Scientist: The target is the bacterial Clp protease adapter protein ClpS: MSKQKELFANEEIAEAEKTKLQPPPMYKVVLNNDDYTPMEFVVEVLQKFFGMDLDKATQVMLSVHYSGKGVCGTFTAEIAETKVVQVNTYARNNEHPLLCTMEKA

The starting nanobody is: EVQLVESGGGLVQPGRSLTLSCAASGSISSIALMGWYRQAPGKQRELVAAIARSVAYYADSVKGRFTISRDNAKNSIYLQMNSLRPEDTALYYCARVAWTPYEKTYWGQGTQVTVSS

The two are predicted to dock like this:
Amino acid sequence: MSKQKELFANEEIAEAEKTKLQPPPMYKVVLNNDDYTPMEFVVEVLQKFFGMDLDKATQVMLSVHYSGKGVCGTFTAEIAETKVVQVNTYARNNEHPLLCTMEKA
Amino acid sequence: EVQLVESGGGLVQPGRSLTLSCAASGSISSIALMGWYRQAPGKQRELVAAIARSVAYYADSVKGRFTISRDNAKNSIYLQMNSLRPEDTALYYCARVAWTPYEKTYWGQGTQVTVSS
Repeated sequence: MSKQKELFANEEIAEAEKTKLQPPPMYKVVLNNDDYTPMEFVVEVLQKFFGMDLDKATQVMLSVHYSGKGVCGTFTAEIAETKVVQVNTYARNNEHPLLCTMEKA
Repeated sequence: EVQLVESGGGLVQPGRSLTLSCAASGSISSIALMGWYRQAPGKQRELVAAIARSVAYYADSVKGRFTISRDNAKNSIYLQMNSLRPEDTALYYCARVAWTPYEKTYWGQGTQVTVSS
């Protein structure tokens, strides 16, 4: 009885440690191009919500304009969802159509 | 109002280099989006390279061969074109690019680049 109980506990611990060590799925957070959002606002969003310096934010902004989308960062699902909501809410509060989305990395 | 004047076009052999210059009249803000575009016969005008502040963006077809640069003191932008190919043959335009519908894009007259044996 005691040994069998210990064996089950050891298997649960091992599975828990394995699960804790596996990285979660990652998601890219992406800004999508539109014809109306000012470039300075896109740069502001990238600096404010993704911590980019001015050069990096400018680089991503140009990618949004000319390639149609720009990757803002890669995060776990929960963080990516939070970033998407934050950016879209901020854009709408400033009356811009800028669209932030996420996609599996 | 901005006037843009391109120079430096010409006839060159494949594999050679050419530098285009674009001088702007009037002050160009350091954050202004400036670019080089090209139009080959029978095709639509396409982006070659763009620059905002000190950050450049390139069309895939020219990455690694072309370099855009900006000299704010001379109120000018440049396009260094290396390893030229026949498919680079086009009329090349300098532009101060509108970002929103509330802005106007200013175009130069264009300078011809012909890459041929």

Colleague: All structures and outcomes here are computed predictions, unverified by measurement.

Scientist: Numbering each chain sequentially, the binder's Ala56 in CDR2 grazes target Leu62. Is serine in place of Ala56 a predicted improvement?

Colleague: No, roughly equal. Serine also only grazes Leu62, so its hydroxyl probably adds little. Alanine stays.

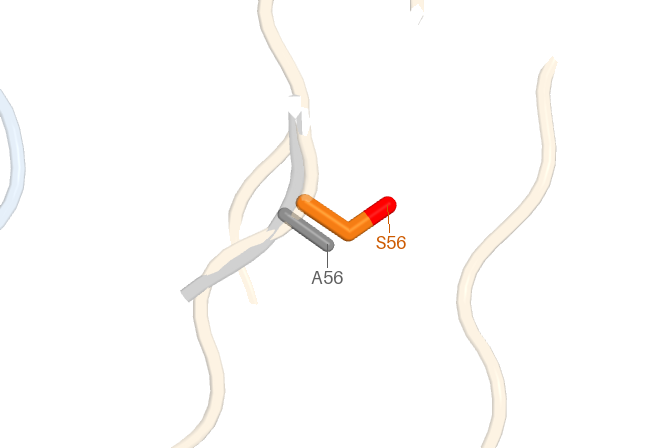
Serine in place of Ala56, with the old side chain gray and the new orange; target residues, blue in close-ups, are too distant to appear. Throughout, dashed lines are the polar contacts of just the one model drawn; the discussion ignores those that don't recur across predictions.

Scientist: In CDR2, Ala50 rests on target Tyr66 and Ser54 brushes target Asp55. With tryptophan in place of Ala50 and arginine in place of Ser54, what is the direction of any predicted change?

Colleague: Steeply downward, with no reliable pose. Tryptophan may crowd Tyr66, though either mutation could be responsible.

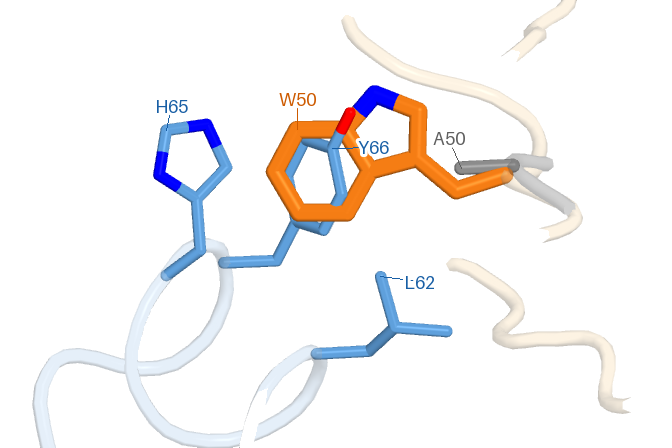
Tryptophan in place of Ala50, overlaid on the earlier pose beside target Leu62, His65 and Tyr66.

Scientist: Beside the peripheral Ala56, binder Tyr57 lies against target Leu62, Ser63 and Tyr66 and hydrogen-bonds to Ser67. Which way does predicted binding move with valine in place of Ala56 and asparagine in place of Tyr57?

Colleague: Far downward, without a dependable pose. Asparagine is probably too short and polar to cover that helical surface, though valine may contribute.

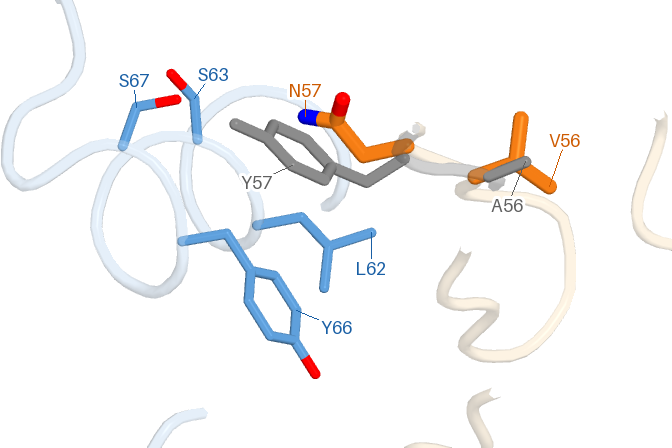
Valine in place of Ala56 and asparagine in place of Tyr57, overlaid on the earlier pose near target Leu62, Ser63, Tyr66 and Ser67.

Scientist: In CDR3, Trp99 contacts target Pro38, Met39, Met61 and His65 and hydrogen-bonds to Thr37's backbone. Does tyrosine in place of Trp99 give a stronger predicted binder?

Colleague: Yes, stronger. Tyrosine loses the hydrogen bond but keeps the other contacts, so the smaller ring may fit this largely nonpolar patch better. This becomes the best design so far.

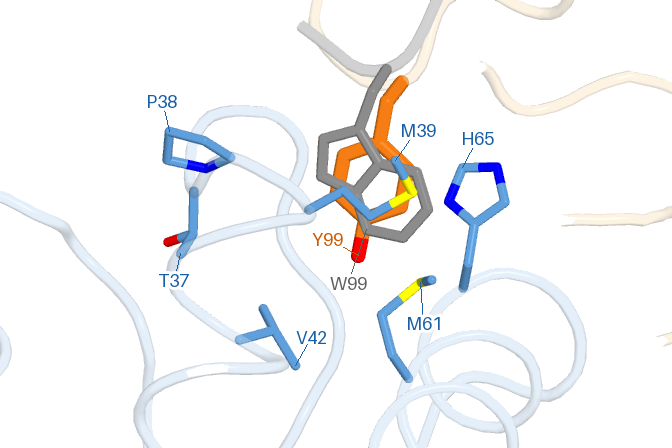
Tyrosine in place of Trp99, among target Thr37, Pro38, Met39, Met61 and His65.

Scientist: Binder Ala50 and Tyr57 both meet target Tyr66. Do isoleucine in place of Ala50 and glutamine in place of Tyr57 weaken or strengthen the modelled association?

Colleague: They weaken it. Isoleucine touches Tyr66, but glutamine keeps only target Leu62. Binder Leu33, Tyr37 and Leu47 all lose Tyr66, which apparently outweighs gains such as a hydrogen bond from binder Ser54 to target Asp55.

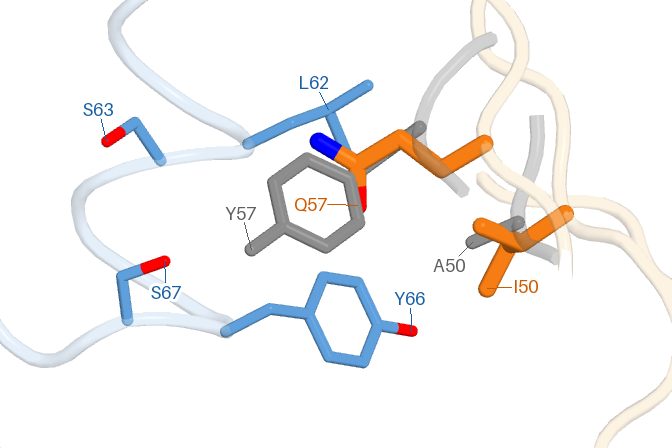
Isoleucine in place of Ala50 and glutamine in place of Tyr57, near target Leu62 and Tyr66.

Scientist: Binder Val55 sits against target Asp55, Thr58 and Gln59, while Tyr57 covers the helix around Ser63. Do threonines in place of Val55 and Tyr57 cost any predicted binding?

Colleague: Yes, a great deal, and the pose becomes uncertain. Threonine preserves valine's shape but not tyrosine's reach, so the missing ring is the likelier cause.

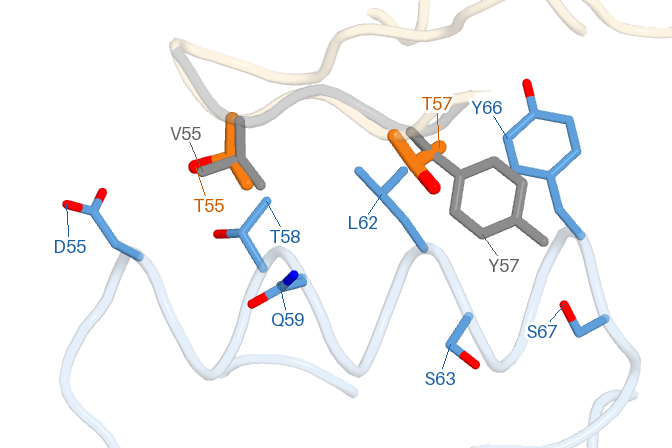
Threonines in place of Val55 and Tyr57, near target Asp55, Gln59, Leu62 and Tyr66.

Scientist: Binder Val55 meets that helix, while Thr100 skims the target loop from Asp35 to Pro38. Is lysine in place of Val55, with valine in place of Thr100, predicted to improve on the best design so far?

Colleague: No, a large step backward. No trustworthy pose emerges. Lysine may fit poorly where compact valine sits, but the two effects cannot be separated.

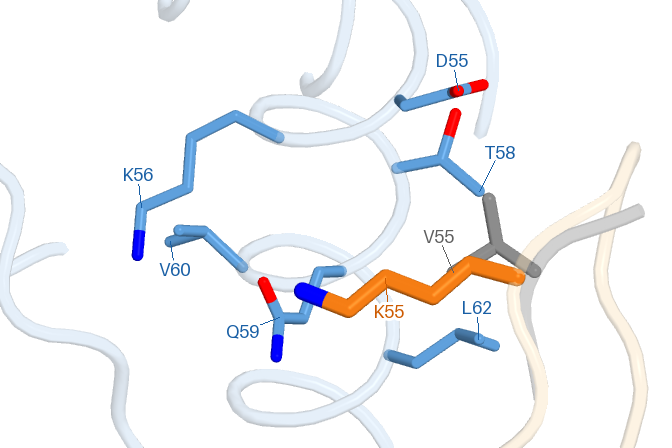
Lysine in place of Val55, overlaid on the earlier pose near target Asp55, Thr58 and Gln59.

Scientist: In CDR1, Ile31 now lightly touches target Met39 and Glu40. Does phenylalanine in place of Ile31 shift predicted binding in either direction?

Colleague: No appreciable change. Binder Val55 gains contact with target Leu62, but the new ring remains marginal to the interface, probably burying little. Isoleucine stays.

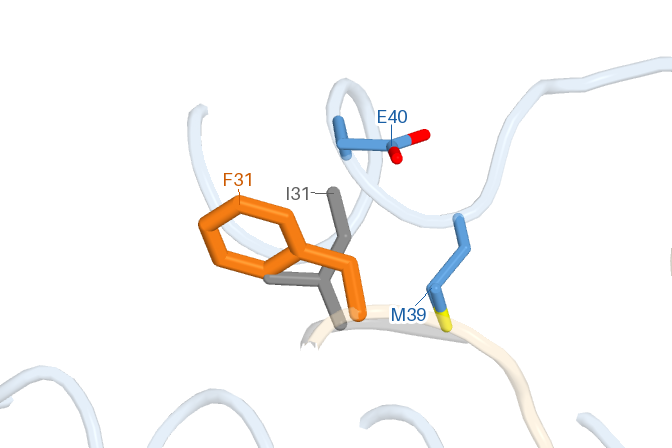
Phenylalanine in place of Ile31, near target Met39 and Glu40.

Scientist: Leu33 in CDR1 leans on target Tyr66, and Ala98 in CDR3 grazes target His65. Where does predicted binding move with phenylalanine in place of Leu33 and glycine in place of Ala98?

Colleague: Sharply downward, with no settled pose. The ring could crowd Tyr66, or glycine could loosen CDR3.

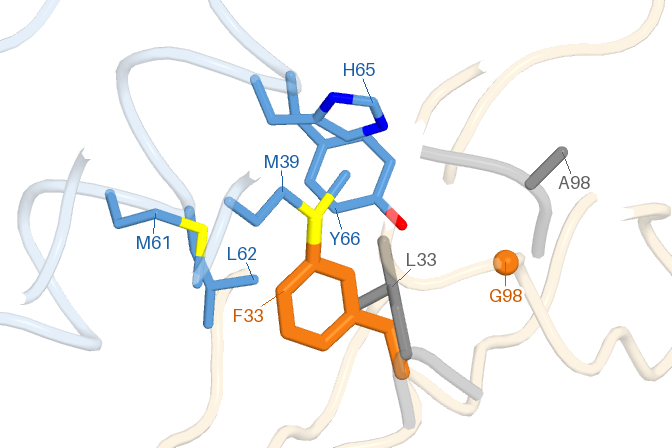
Phenylalanine in place of Leu33 and glycine in place of Ala98, near target Met39, His65 and Tyr66.

Scientist: Binder Tyr99 contacts target Pro38, Met39, Met61 and His65, and Thr100 skims the adjoining loop. Is the variant with phenylalanine in place of Tyr99 and asparagine in place of Thr100 predicted to bind more strongly?

Colleague: Yes, and both carry forward. Phe99 lies against target Met39 and Glu40, forming a backbone-to-backbone hydrogen bond with Met39, while Asn100 has no lasting contact. The shifted fit may help, but neither mutation can be credited alone.

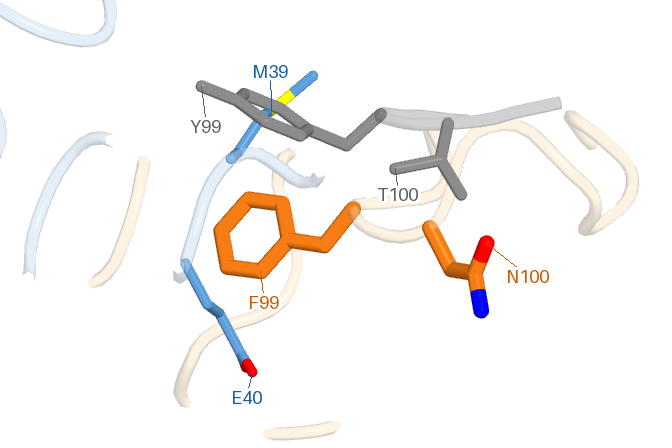
Phenylalanine in place of Tyr99 and asparagine in place of Thr100, near target Met39 and Glu40, with the old binder overlaid on the new pose.

Scientist: Binder Ala98 now brushes target Met39. Does lysine in place of Ala98 weaken or strengthen the computed association?

Colleague: It weakens it. Lysine still only brushes Met39. Binder Tyr57 loses target Ser63, while binder Arg53 gains a salt bridge to Asp55 and Asn100 reaches Pro38. These mixed changes don't explain the result.

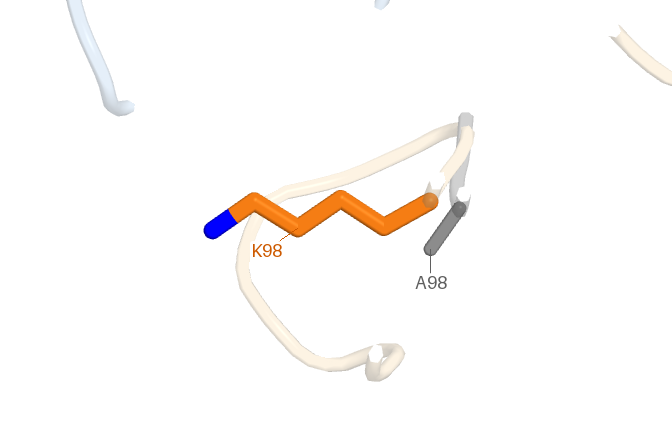
Lysine in place of Ala98, with no target residue close enough to draw.

Scientist: Binder Tyr57 spans target Leu62, Ser63, Tyr66 and Ser67, whereas Asn100 has no steady partner. Does leucine in place of Tyr57, with threonine in place of Asn100, cost anything?

Colleague: Yes, much predicted binding is lost, along with any reliable pose. Leucine lacks tyrosine's flat ring and hydroxyl, a plausible cause, though threonine may share the blame.

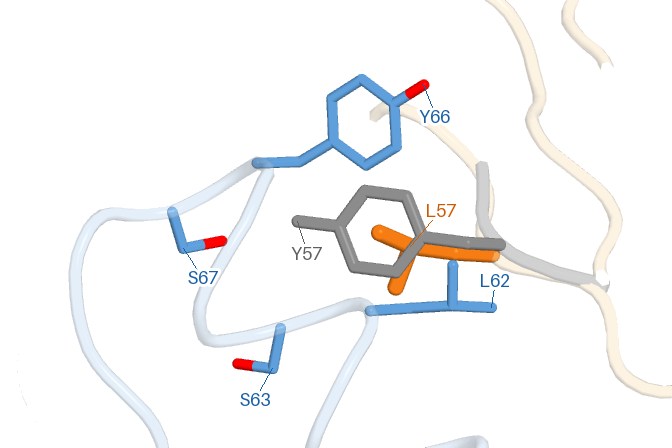
Leucine in place of Tyr57, near target Leu62, Ser63, Tyr66 and Ser67.

Scientist: At that same target patch, is alanine in place of Tyr57, on its own, a predicted improvement?

Colleague: No, a long step backward, with no convincing pose. This isolates position 57 and suggests that its side chain anchors the binder.

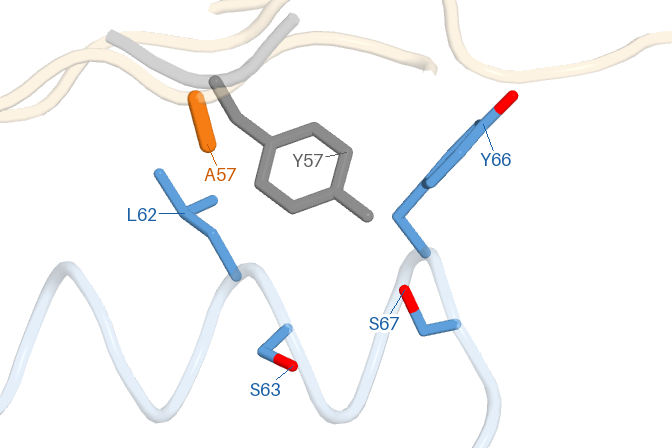
Alanine in place of Tyr57, near target Leu62, Ser63, Tyr66 and Ser67.

Scientist: For methionine in place of Tyr57, facing those same residues, what is the direction of any predicted change?

Colleague: Far downward. Methionine still contacts target Leu62, Ser63 and Tyr66, and binder Arg53 and Asn100 gain contacts, but the Ser67 hydrogen bond disappears. Nonpolar contact alone seems unable to replace a rigid ring bearing a hydroxyl.

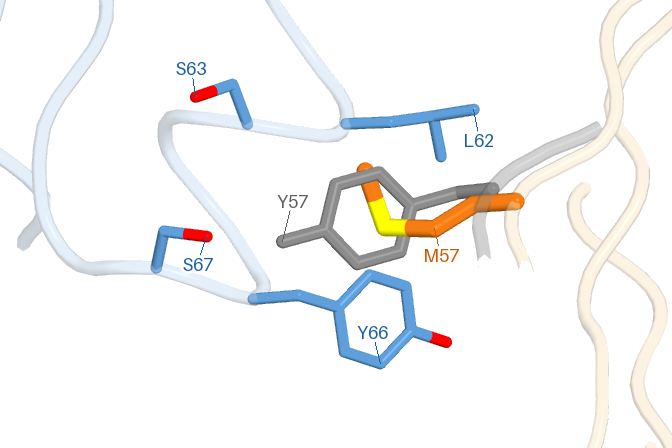
Methionine in place of Tyr57, near target Leu62, Ser63, Tyr66 and Ser67.

Scientist: Binder Arg53 rests on target Leu54, along the helix from Tyr57's patch. Which way does predicted binding move with tryptophan in place of Arg53 and isoleucine in place of Tyr57?

Colleague: Steeply downward. Tryptophan reaches target Val43 and Thr58, while isoleucine retains Leu62 and Tyr66 but loses Ser63 and Ser67. Removing tyrosine could account for this, leaving tryptophan's effect unknown.

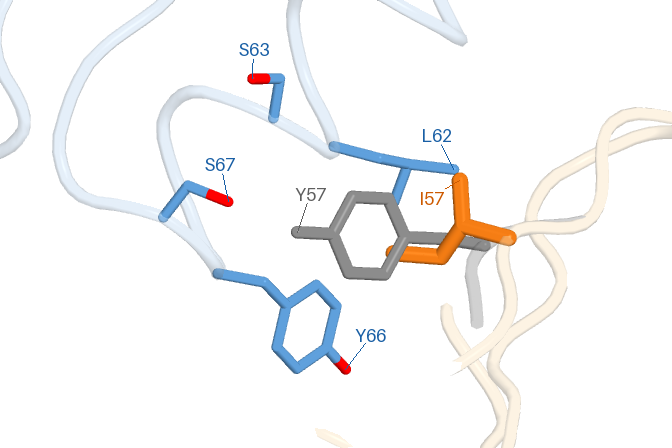
Isoleucine in place of Tyr57, near target Leu62, Ser63, Tyr66 and Ser67.

Scientist: Ala52 in CDR2 just reaches target Thr58. Does valine in place of Ala52 make a stronger predicted binder?

Colleague: Yes, stronger. Valine settles against Thr58, probably filling a small gap, and binder Arg53 gains a salt bridge to target Asp55. This is now the best design so far.

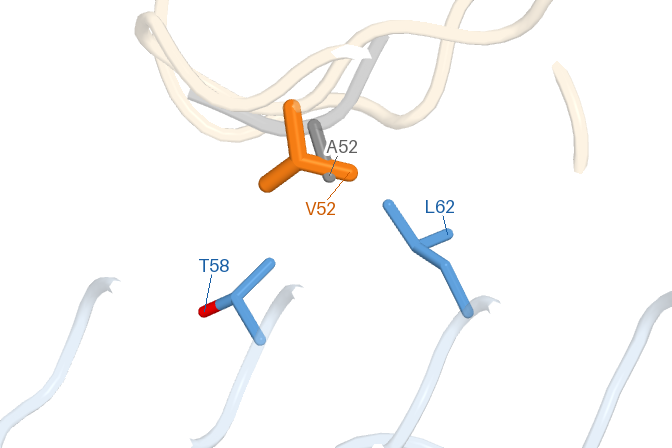
Valine in place of Ala52, near target Thr58 and Leu62.

Scientist: In CDR3, Phe99 engages target Met39 and Glu40, and Pro101 lies on target Tyr36, Thr37 and Pro38. Do tyrosine in place of Phe99 and lysine in place of Pro101 weaken or strengthen the predicted association?

Colleague: They strengthen it, and both are kept. Tyr99 returns to target Pro38, Met39, Met61 and His65. Lys101 contacts Asp35 and Tyr36, with a backbone-to-backbone hydrogen bond to Asp35, and binder Asn100 bonds to Tyr36's backbone. Binder Val52 gains Met39, while Leu33 loses Met39 and Leu62, and Arg53 loses its salt bridge. Replacing proline may let the two loops pair, though neither mutation is tested alone.

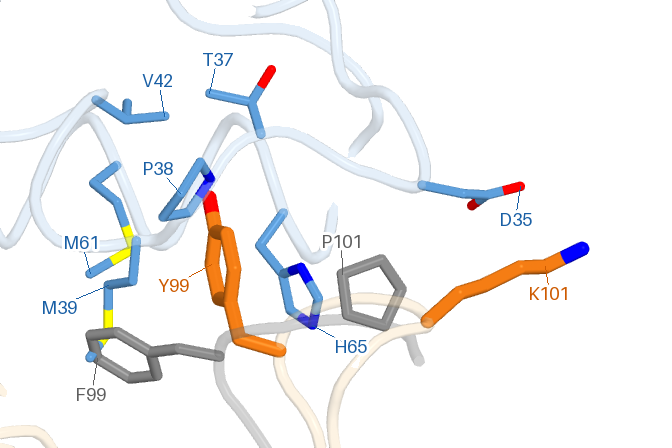
Tyrosine in place of Phe99 and lysine in place of Pro101, near target Asp35, Pro38, Met39 and His65, with the old binder overlaid on the new pose.

Scientist: Binder Ser54 grazes target Asp55. Does aspartate in place of Ser54 cost any predicted binding?

Colleague: No, it holds about level. Aspartate brings a like charge near Asp55, perhaps offset by binder Arg53's regained salt bridge there. Serine stays.

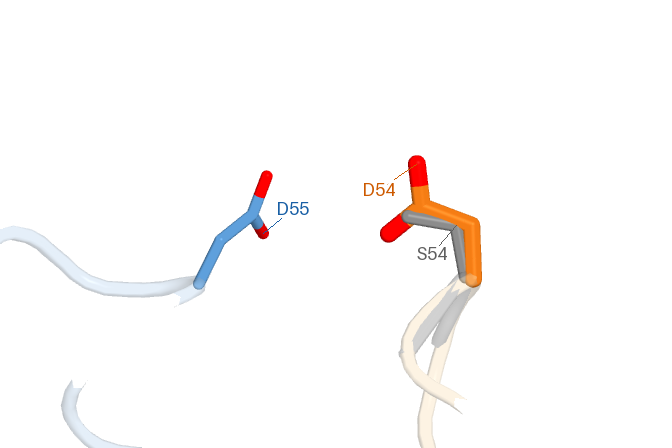
Aspartate in place of Ser54, near target Asp55.

Scientist: Binder Val55 contacts target Asp55, Thr58 and Gln59. Is isoleucine in place of Val55 a predicted improvement?

Colleague: No, roughly equal. Isoleucine meets the same residues, so its extra carbon seems to add little. Valine stays.

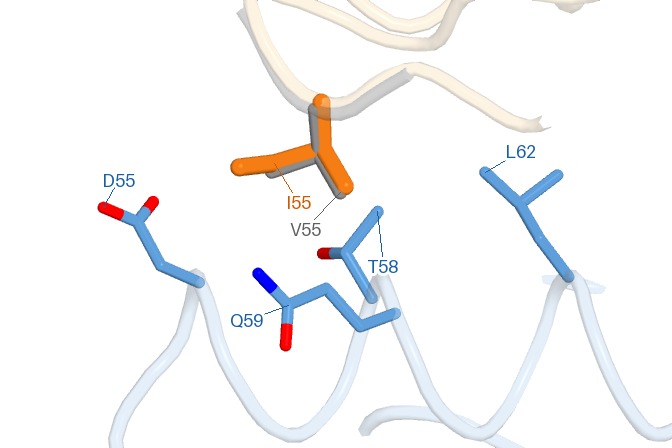
Isoleucine in place of Val55, near target Asp55, Thr58, Gln59 and Leu62.

Scientist: Which design is best overall?

Colleague: The one carrying Val52, Tyr99, Asn100 and Lys101, predicted to bind far better than the start, with a confidently modelled interface: EVQLVESGGGLVQPGRSLTLSCAASGSISSIALMGWYRQAPGKQRELVAAIVRSVAYYADSVKGRFTISRDNAKNSIYLQMNSLRPEDTALYYCARVAYNKYEKTYWGQGTQVTVSS

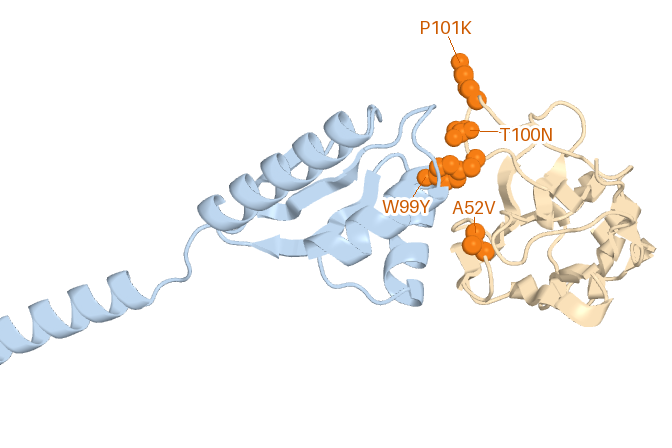
The final complex, with the target pale blue, the binder pale orange and side chains that differ from the start as orange spheres.

Scientist: What does this target want from a binder?

Colleague: The predictions favor surrounding target Tyr66 with binder Leu33, Ala50 and Tyr57, plus framework Leu47 and a hydrogen bond from framework Tyr37. Tyr57, which also bonds to target Ser67, looks especially important, since every variant replacing it fares worse. Along that helix, they favor branched nonpolar side chains on the binder: valine at 52, and valine or isoleucine at 55.

In CDR3, they favor a single aromatic ring at 99 against target Met39, best as tyrosine alongside Asn100 and Lys101, which hydrogen-bond to the target loop's backbone. They disfavor lysine at binder position 98. Bulky residues at 33 or 50 and lysine at 55 also look risky, though that evidence comes only from paired mutations.